# Reading a minibinder interface on dihydroneopterin aldolase

The target is dihydroneopterin aldolase from *Colibacter massiliensis*, an enzyme of folate biosynthesis. The site is a stretch of helical surface with neighboring loops, where nonpolar side chains lie among charged ones.

Target sequence: MDEILITGLTFQGYHGCLPEERKAPQPFIIDLALRLDLSAAAATDDLTNTVDYDKVCLITAAVVEGIPRNLIETVASSVCDALLREFAPLASVAVTLHKPQAPVRRNFSDIAVHMERVRHE

Starting binder, 89 residues: QQQQEEEEEEELRELQQMMREFAEAISEILREFMEEHGIEPDSELDELYLEFFAILASDADNAEEVMEQIEKMLEIAEELFELMEELAQ

Backbone model:
């Protein structure tokens, strides 16, 4: 359907399985695709018919900069769940979480997880 | 009247900034405490933490509403600290 796209949200976090990852922060980058029907907001020019993207970024930051997790899959899932919980107009959320400094023993440009959640019910 | 409206808008912004700074401090304290005590997150901690930040994301049209939000955030922060102490045992 319609989407609100928020790209390149950059945070410092402590997610990872290695002890050194829990002691020094590393960058995590979030891309969001928020799916909702924007026709009412567009027709009425009324903020109450859409989601406030500043508030979306606030909730996303809370998850990514908050409680450290072992897996970035868990972080991405938590972001999806939090956004669906807090923003009723959303039909679905897609999150791409990038961990460019992941401690992998190979040269790479990026490692990311992509996750989608559709509102249940 | 215009001077009063400008003062009220500035007061609202200051309170909202204080609220954001409080939330950031709580996040930092929680992370450091969990690291220090080897606490792993659970669903109750996650729910309280999100409830705390959901208040920060709520609408507020005036200073009185922001003060009510701060009071609710303080109550949840107390619950967070109590839960952290339980988890540290």
């Amino acid at each position: 359907m319609d989407e609100i796209l928020i790209t390149g949200l950059t945070f410092q976090g402590y997610h990872g399985c290695l002890p050194e990852e829990r002691k020094a922060p590393q960058p995590f980058i979030i891309d969001l695709a928020l799916r909702l029907d924007l026709s009412a907001a567009a027709a009425t020019d009324d903020l109450t018919n859409t989601v406030d993207y500043d508030k979306v970024c606030l909730i996303t930051a809370a998850v990514v900069e908050g409680i450290p997790r072992n897996l970035i899959e868990t972080v991405a899932s938590s972001v999806c769940d939090a956004l669906l919980r807090e923003f009723a107009p959303l039909a679905s959320v897609a999150v791409t979480l990038h961990k460019p400094q992941a401690p992998v023993r190979r040269n790479f440009s990026d490692i990311a997880v992509h996750m989608e959640r559709v509102r249940h019910e | 009247q215009q001077q009063q409206e400008e003062e009220e808008e500035e007061e609202l912004r200051e309170l909202q900034q204080m609220m954001r700074e409080f939330a950031e401090a709580i996040s930092e304290i929680l992370r450091e405490f969990m690291e220090e005590h080897g606490i792993e997150p659970d669903s109750e901690l996650d729910e309280l933490y999100l409830e705390f930040f959901a208040i920060l994301a709520s609408d507020a049209d005036n200073a009185e509403e922001v003060m009510e939000q701060i009071e609710k955030m303080l109550e949840i922060a107390e619950e967070l600290f109590e839960l952290m102490e339980e988890l540290a045992q």

Every structure and outcome here is a computed prediction, and none comes from an experiment.

The binder meets the target with its first two helices and adjoining loops. Each variant carries one or more swaps and is compared with the parent, the best design up to that point. Swaps always refer to binder residues.

## R31L + F53Y

R31, in helix 1, lies against the target's Y14 and P68, while F53, in helix 2, rests on target A62. The R31L + F53Y variant, modelled in complex with the target, is seemingly a weaker binder.

It has no reliable placement, so there are no new contacts to read. Leucine removes a charge and tyrosine brings a hydroxyl toward a nonpolar spot, but either could be responsible.

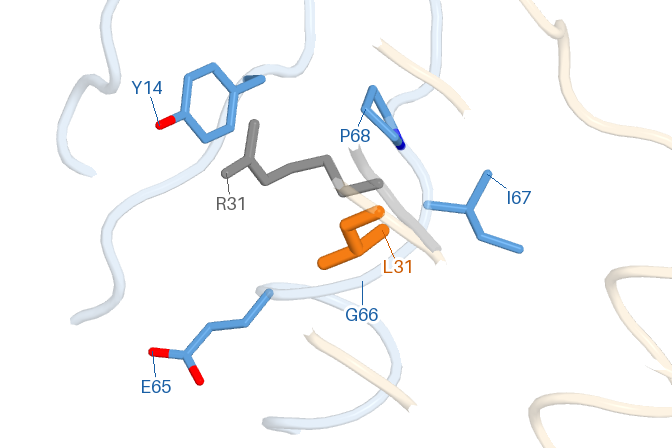
R31L near target Y14, I67 and P68, with the old side chain in gray, the new one in orange and target residues in blue. Only one of the repeated predictions is pictured each time, with dashes for its possible hydrogen bonds; the text counts only contacts that most of the models share.

## D46E + L50A

Both positions are in helix 2, where D46 forms a salt bridge with target R69 and L50 touches target A82. With D46E + L50A in place, the binder is predicted to underperform the parent.

The model cannot settle on a binding arrangement. Glutamate keeps the charge while alanine gives up most of a nonpolar side chain, which makes L50A the likelier suspect, though this pair cannot prove it.

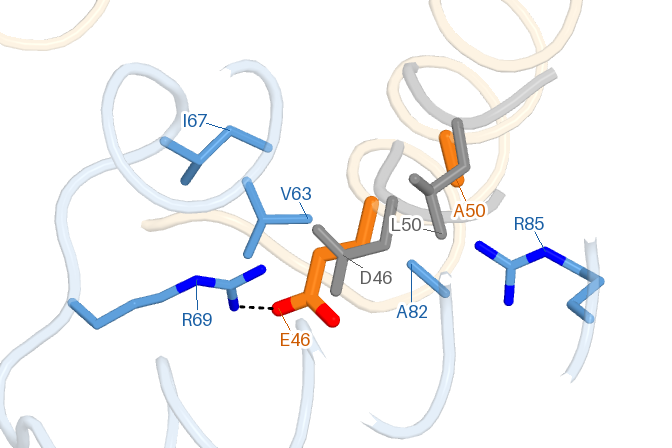
D46E and L50A beside target V63, I67, R69, A82 and R85.

## A57Y

A57, at the end of helix 2, nestles against the target's K55 and I59 and hydrogen-bonds to K55 through its backbone. If A57Y is applied, predicted binding goes down.

The complex becomes uncertain. A backbone hydrogen bond requires a close approach, and a large ring probably fits poorly where a methyl group sat.

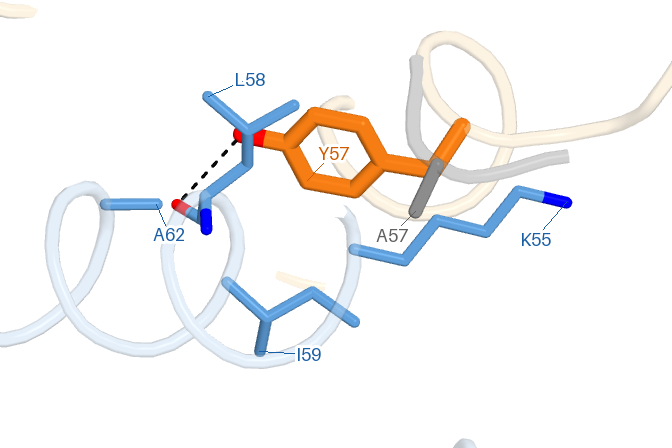
A57Y among target K55, L58, I59 and A62.

## Y49W

Y49, in helix 2, covers the target's A62, G66 and I67 and donates a hydrogen bond to the A62 backbone. The modelled Y49W variant comes out as a weaker binder.

No dependable pose emerges. Tryptophan is still aromatic, but it is wider and holds its donor in a different place, so it may be unable to reproduce tyrosine's fit.

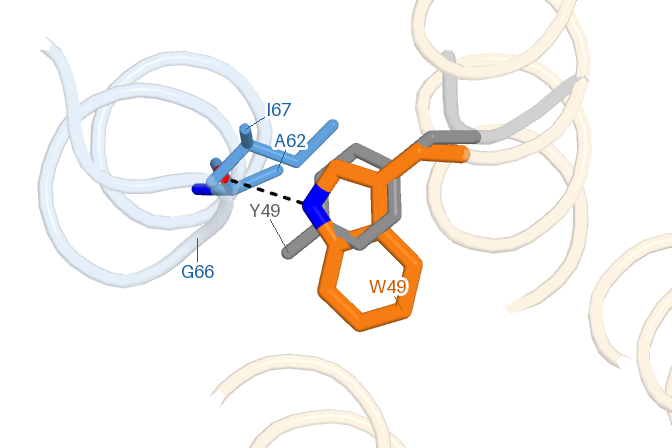
Y49W next to target A62, G66 and I67.

## R31K

This swap keeps the positive charge at R31, the helix 1 residue against target Y14 and P68. With R31K in place, the binder appears in the prediction to fall short of the parent.

Its position on the target is again unresolved. Charge alone evidently does not reproduce what arginine does in this parent, perhaps because lysine lacks the flat guanidinium group.

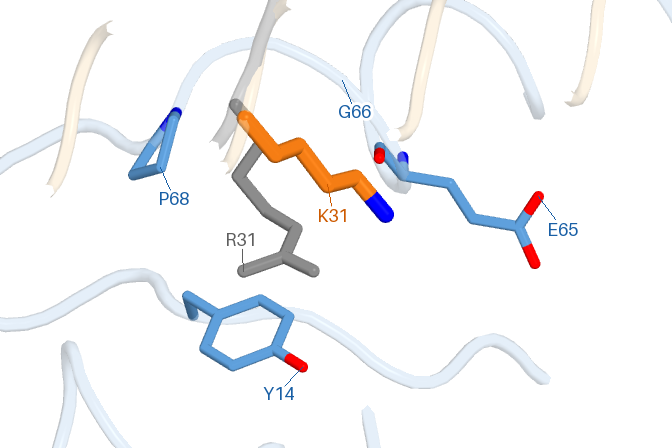
R31K, laid onto the parent's pose, near target Y14, E65, G66 and P68.

## I55A

I55 sits in helix 2 and makes no consistent contact with the target. If I55A is applied, predicted binding rises sharply, and this variant becomes the parent.

The alanine has no consistent contact either, although binder F53 now reaches target L58. The contacts do not explain so large a gain. A smaller side chain that favors helices may let the binder itself settle differently.

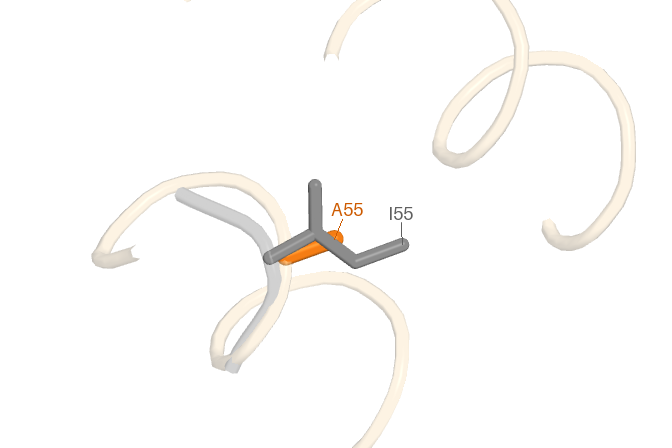
I55A, with no target residue close enough to be drawn.

## A57W

The new parent still has A57 against target K55 and I59, with its backbone hydrogen bond to K55. The A57W variant, modelled with the target, is seemingly a much weaker binder.

Tryptophan spreads over target K55, L58, I59, A62 and E86 and hydrogen-bonds to E86. However, the backbone bond disappears, binder Y49 loses its packing against target A62, and binder L50 leaves target A82 and R85. The ring probably props helix 2 away from the surface, which would also fit A57Y. Extra contact at one position can be costly for the rest.

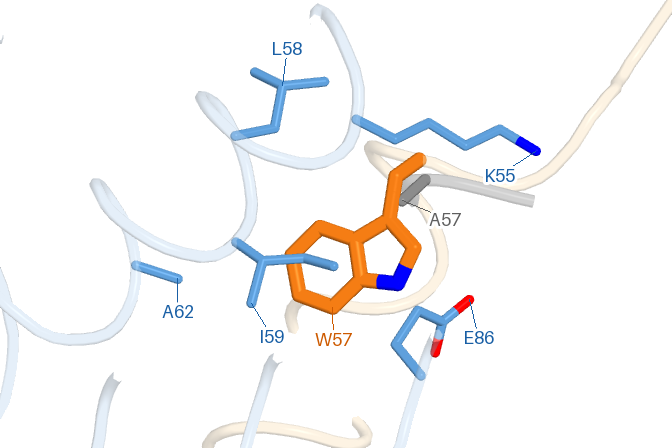
A57W against target K55, L58, I59, A62 and E86.

## A54T

Binder A54, in helix 2, touches the target's E86. With A54T in place, the binder is predicted to do far worse than the parent.

The model offers no trustworthy complex. Threonine branches right next to the backbone, so it could crowd a close contact, and it suits a helix less well than alanine.

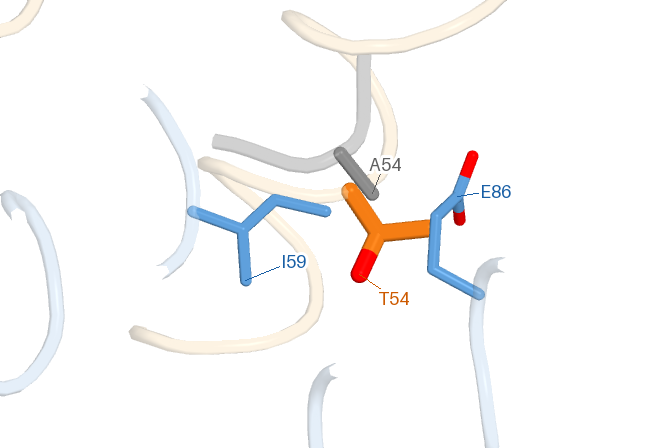
A54T near target I59 and E86.

## E35I

E35, in helix 1, only grazes the target's R22 and K23. If E35I is applied, predicted binding goes up, and the swap is carried forward.

Isoleucine settles against target Y14, R22 and P68. Elsewhere, binder E47 gains a salt bridge to target R85, while the contacts from binder Y49 to G66 and from F53 to L58 drop out. A tyrosine ring, a proline and an arginine's stem offer a largely nonpolar surface, which likely rewards packing more than a loosely placed charge.

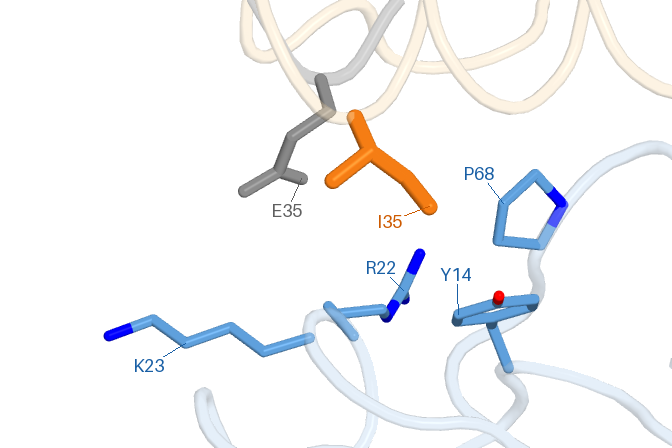
E35I beside target Y14, R22, K23 and P68.

## S27Y + P41E

S27, in helix 1, brushes target E65 and G66, and P41, in the loop after that helix, leans on target I67 and R69. The modelled S27Y + P41E variant looks like a far weaker binder.

It cannot be placed with confidence. Tyrosine may be too large for the gap, or losing proline may loosen the loop and put a charge beside I67. The two effects cannot be separated here.

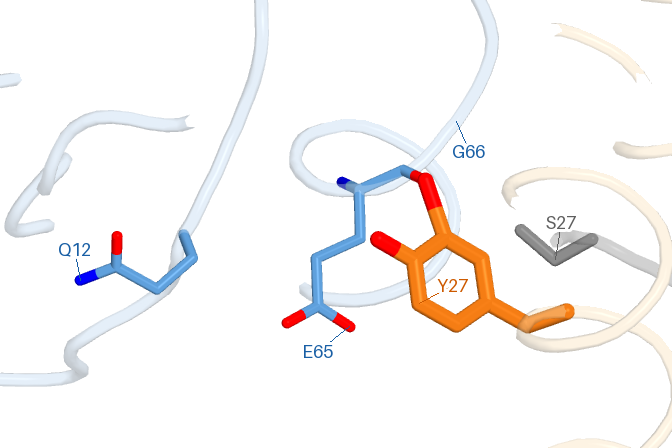
S27Y near target Q12, E65 and G66.

## Y49M

In this parent, Y49 of helix 2 lies against target A62 and I67 and keeps its hydrogen bond to the A62 backbone. With Y49M in place, the binder is expected to trail the parent by a wide margin.

No convincing pose is found. Methionine is nonpolar but has neither the ring nor the hydroxyl. Together with Y49W, this suggests the spot needs tyrosine's particular combination of shape and hydrogen bonding.

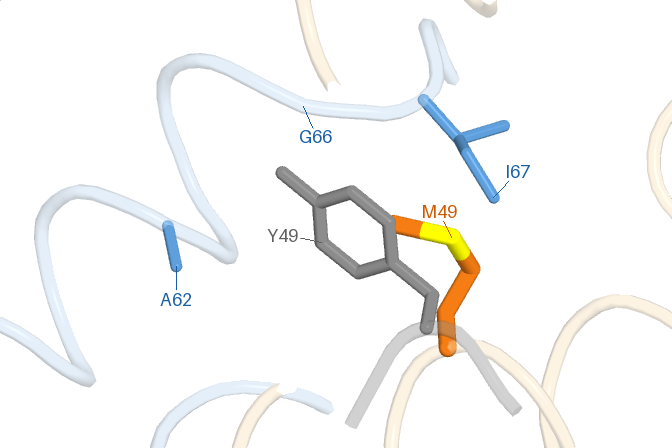
Y49M next to target A62, G66 and I67.

## D46E

This time the swap at D46, the helix 2 partner of target R69, comes alone. If D46E is applied, predicted binding stays about flat, and the parent keeps its aspartate.

Glutamate preserves the salt bridge and also lies along target I67 and R69. Binder Y49 regains G66, while binder L45 loses I67 and L50 loses R85. The flexible arginine seems to accept either acid. That points further toward L50A in the earlier pair, although the parent has since changed.

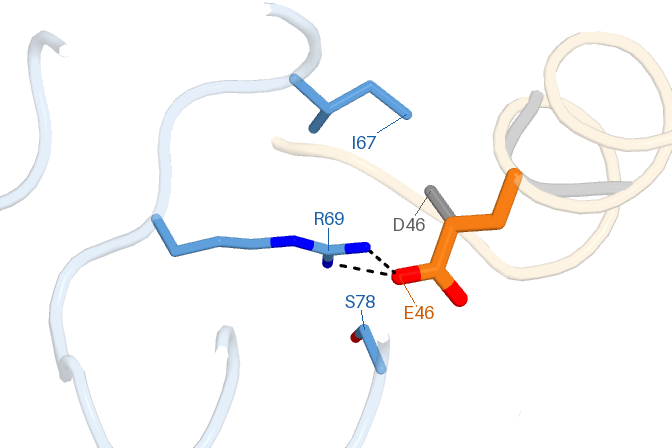
D46E near target I67, R69 and S78.

## M34Q

M34, in helix 1, rests on the target's I67 and P68. The M34Q variant, modelled in the complex, is seemingly a much poorer binder.

Glutamine keeps I67 but loses P68. Binder P41 and Y49 also lose contact with I67, though Y49 picks up G66. The two side chains are similar in length, so the likely problem is a polar amide disturbing the nonpolar cluster around I67.

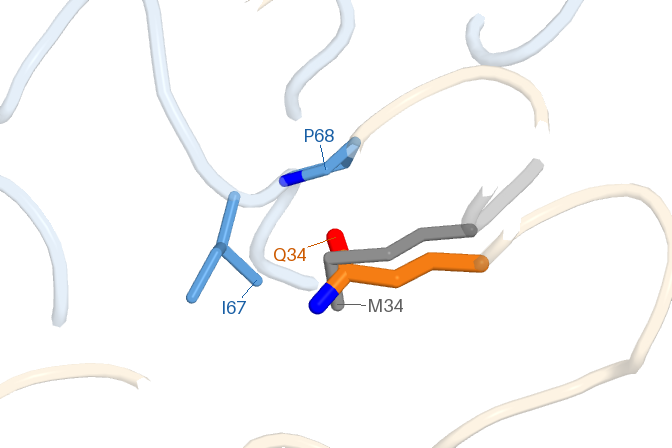
M34Q against target I67 and P68.

## I35A

I35, introduced earlier in helix 1, fits against target Y14, R22 and P68. With I35A in place, the binder is predicted to fall far behind the parent.

Alanine makes no lasting target contact, and new contacts from binder L30 to I67 and Y49 to G66 do not make up for it. This suggests E35I helped through isoleucine's bulk, beyond simply removing a charge.

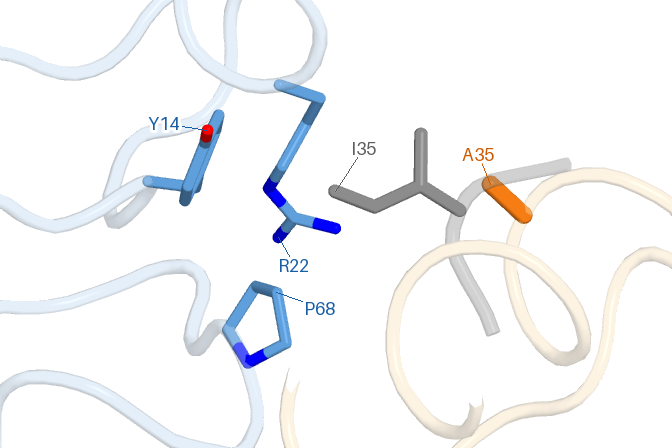
I35A near target Y14, R22 and P68.

## F53I

F53, in helix 2, touches target A62. If F53I is applied, predicted binding improves, giving a new parent.

Isoleucine contacts both target I59 and A62. Binder R20 gains target L58 and Y49 gains G66, while binder P41 loses R69 and L45 loses I67. A compact aliphatic group probably fits this helical face better than a ring. That is consistent with the earlier variant containing F53Y, though it did not isolate that swap.

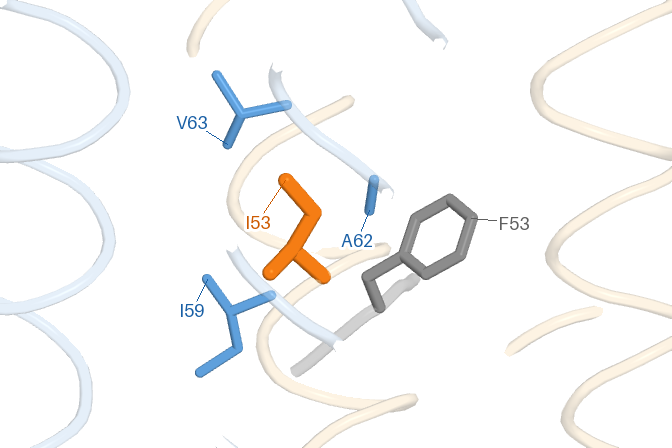
F53I beside target I59, A62 and V63.

## E51F + D59E

E51, in helix 2, has only glancing contact with target R85, and D59, in the following loop, forms a salt bridge with target K55. The modelled E51F + D59E variant appears to be a far weaker binder.

The model gives no reliable arrangement. Phenylalanine removes an acid near an arginine and adds bulk, while the longer glutamate could upset the loop or its salt bridge. Neither can be singled out.

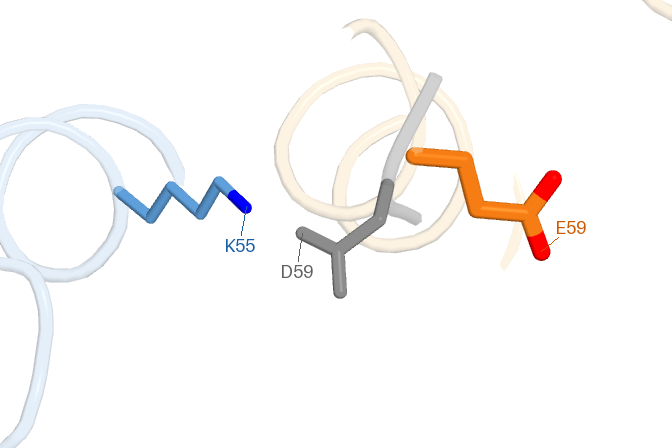
D59E near target K55.

## E24K + R31A

Both positions are in helix 1. E24 sits near the like charge of target E65, while R31 lies against target Y14 and P68 and, in this parent, hydrogen-bonds to the E65 backbone. With E24K + R31A in place, the binder is predicted to outbind the parent, and both swaps are kept.

K24 forms a salt bridge with E65, which binder S27 now touches too. A31 retains only P68. Turning repulsion into attraction is a plausible source of the gain, but neither swap was tried alone. Given the earlier R31 variants, alanine may be helpful, tolerated or a cost that K24 outweighs.

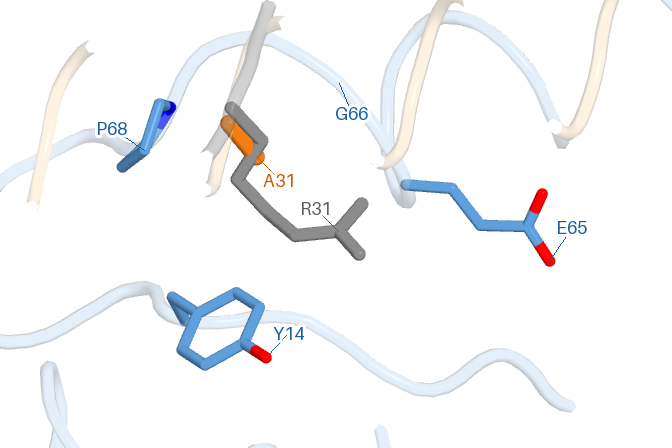
R31A near target Y14, E65, G66 and P68.

## The resulting design

The best design overall combines E24K + R31A + E35I + F53I + I55A. It is predicted to bind far better than the starting design, with a confidently modelled interface.

Final binder: QQQQEEEEEEELRELQQMMREFAKAISEILAEFMIEHGIEPDSELDELYLEFIAALASDADNAEEVMEQIEKMLEIAEELFELMEELAQ

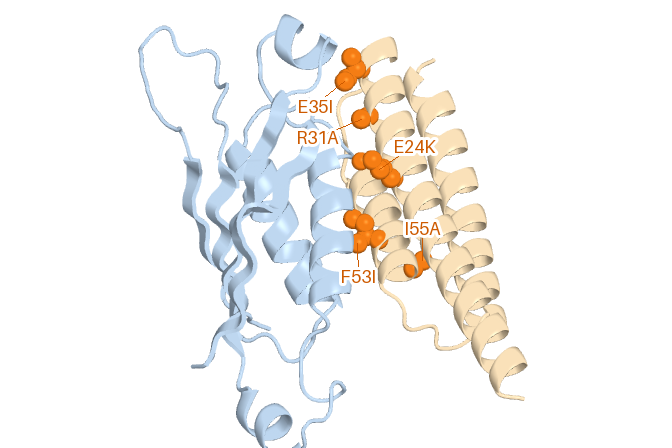
The whole final complex, with the target in pale blue, the binder in pale orange and side chains that differ from the start as orange spheres.

## What this target wants

The predictions favor nonpolar cover for the target's I67 and P68 loop. Binder L30, M34 and P41 gather there, and I35 extends the patch to target Y14 and R22. A polar residue at binder position 34 or a tiny one at 35 is best avoided.

Along the target's helices, they favor a close fit: binder Y49 with its hydrogen bond to the A62 backbone, a compact isoleucine at 53, and probably leucine at 50 against target A82 and R85. Binder positions 54 and 57 do best as alanine among the residues tried, with threonine at 54 and large rings at 57 disfavored. Alanine is also preferred to isoleucine at binder position 55, despite making no steady contact.

Around this core, the modelled interface pairs opposite charges: binder R20 with target D54, K24 with E65, D46 with R69, E47 with R85 and D59 with K55. Either acid serves at position 46, while the case for K24 rests on its pairing with A31. Above all, the predictions favor side chains that add contact while leaving the rest of the binder seated against the target.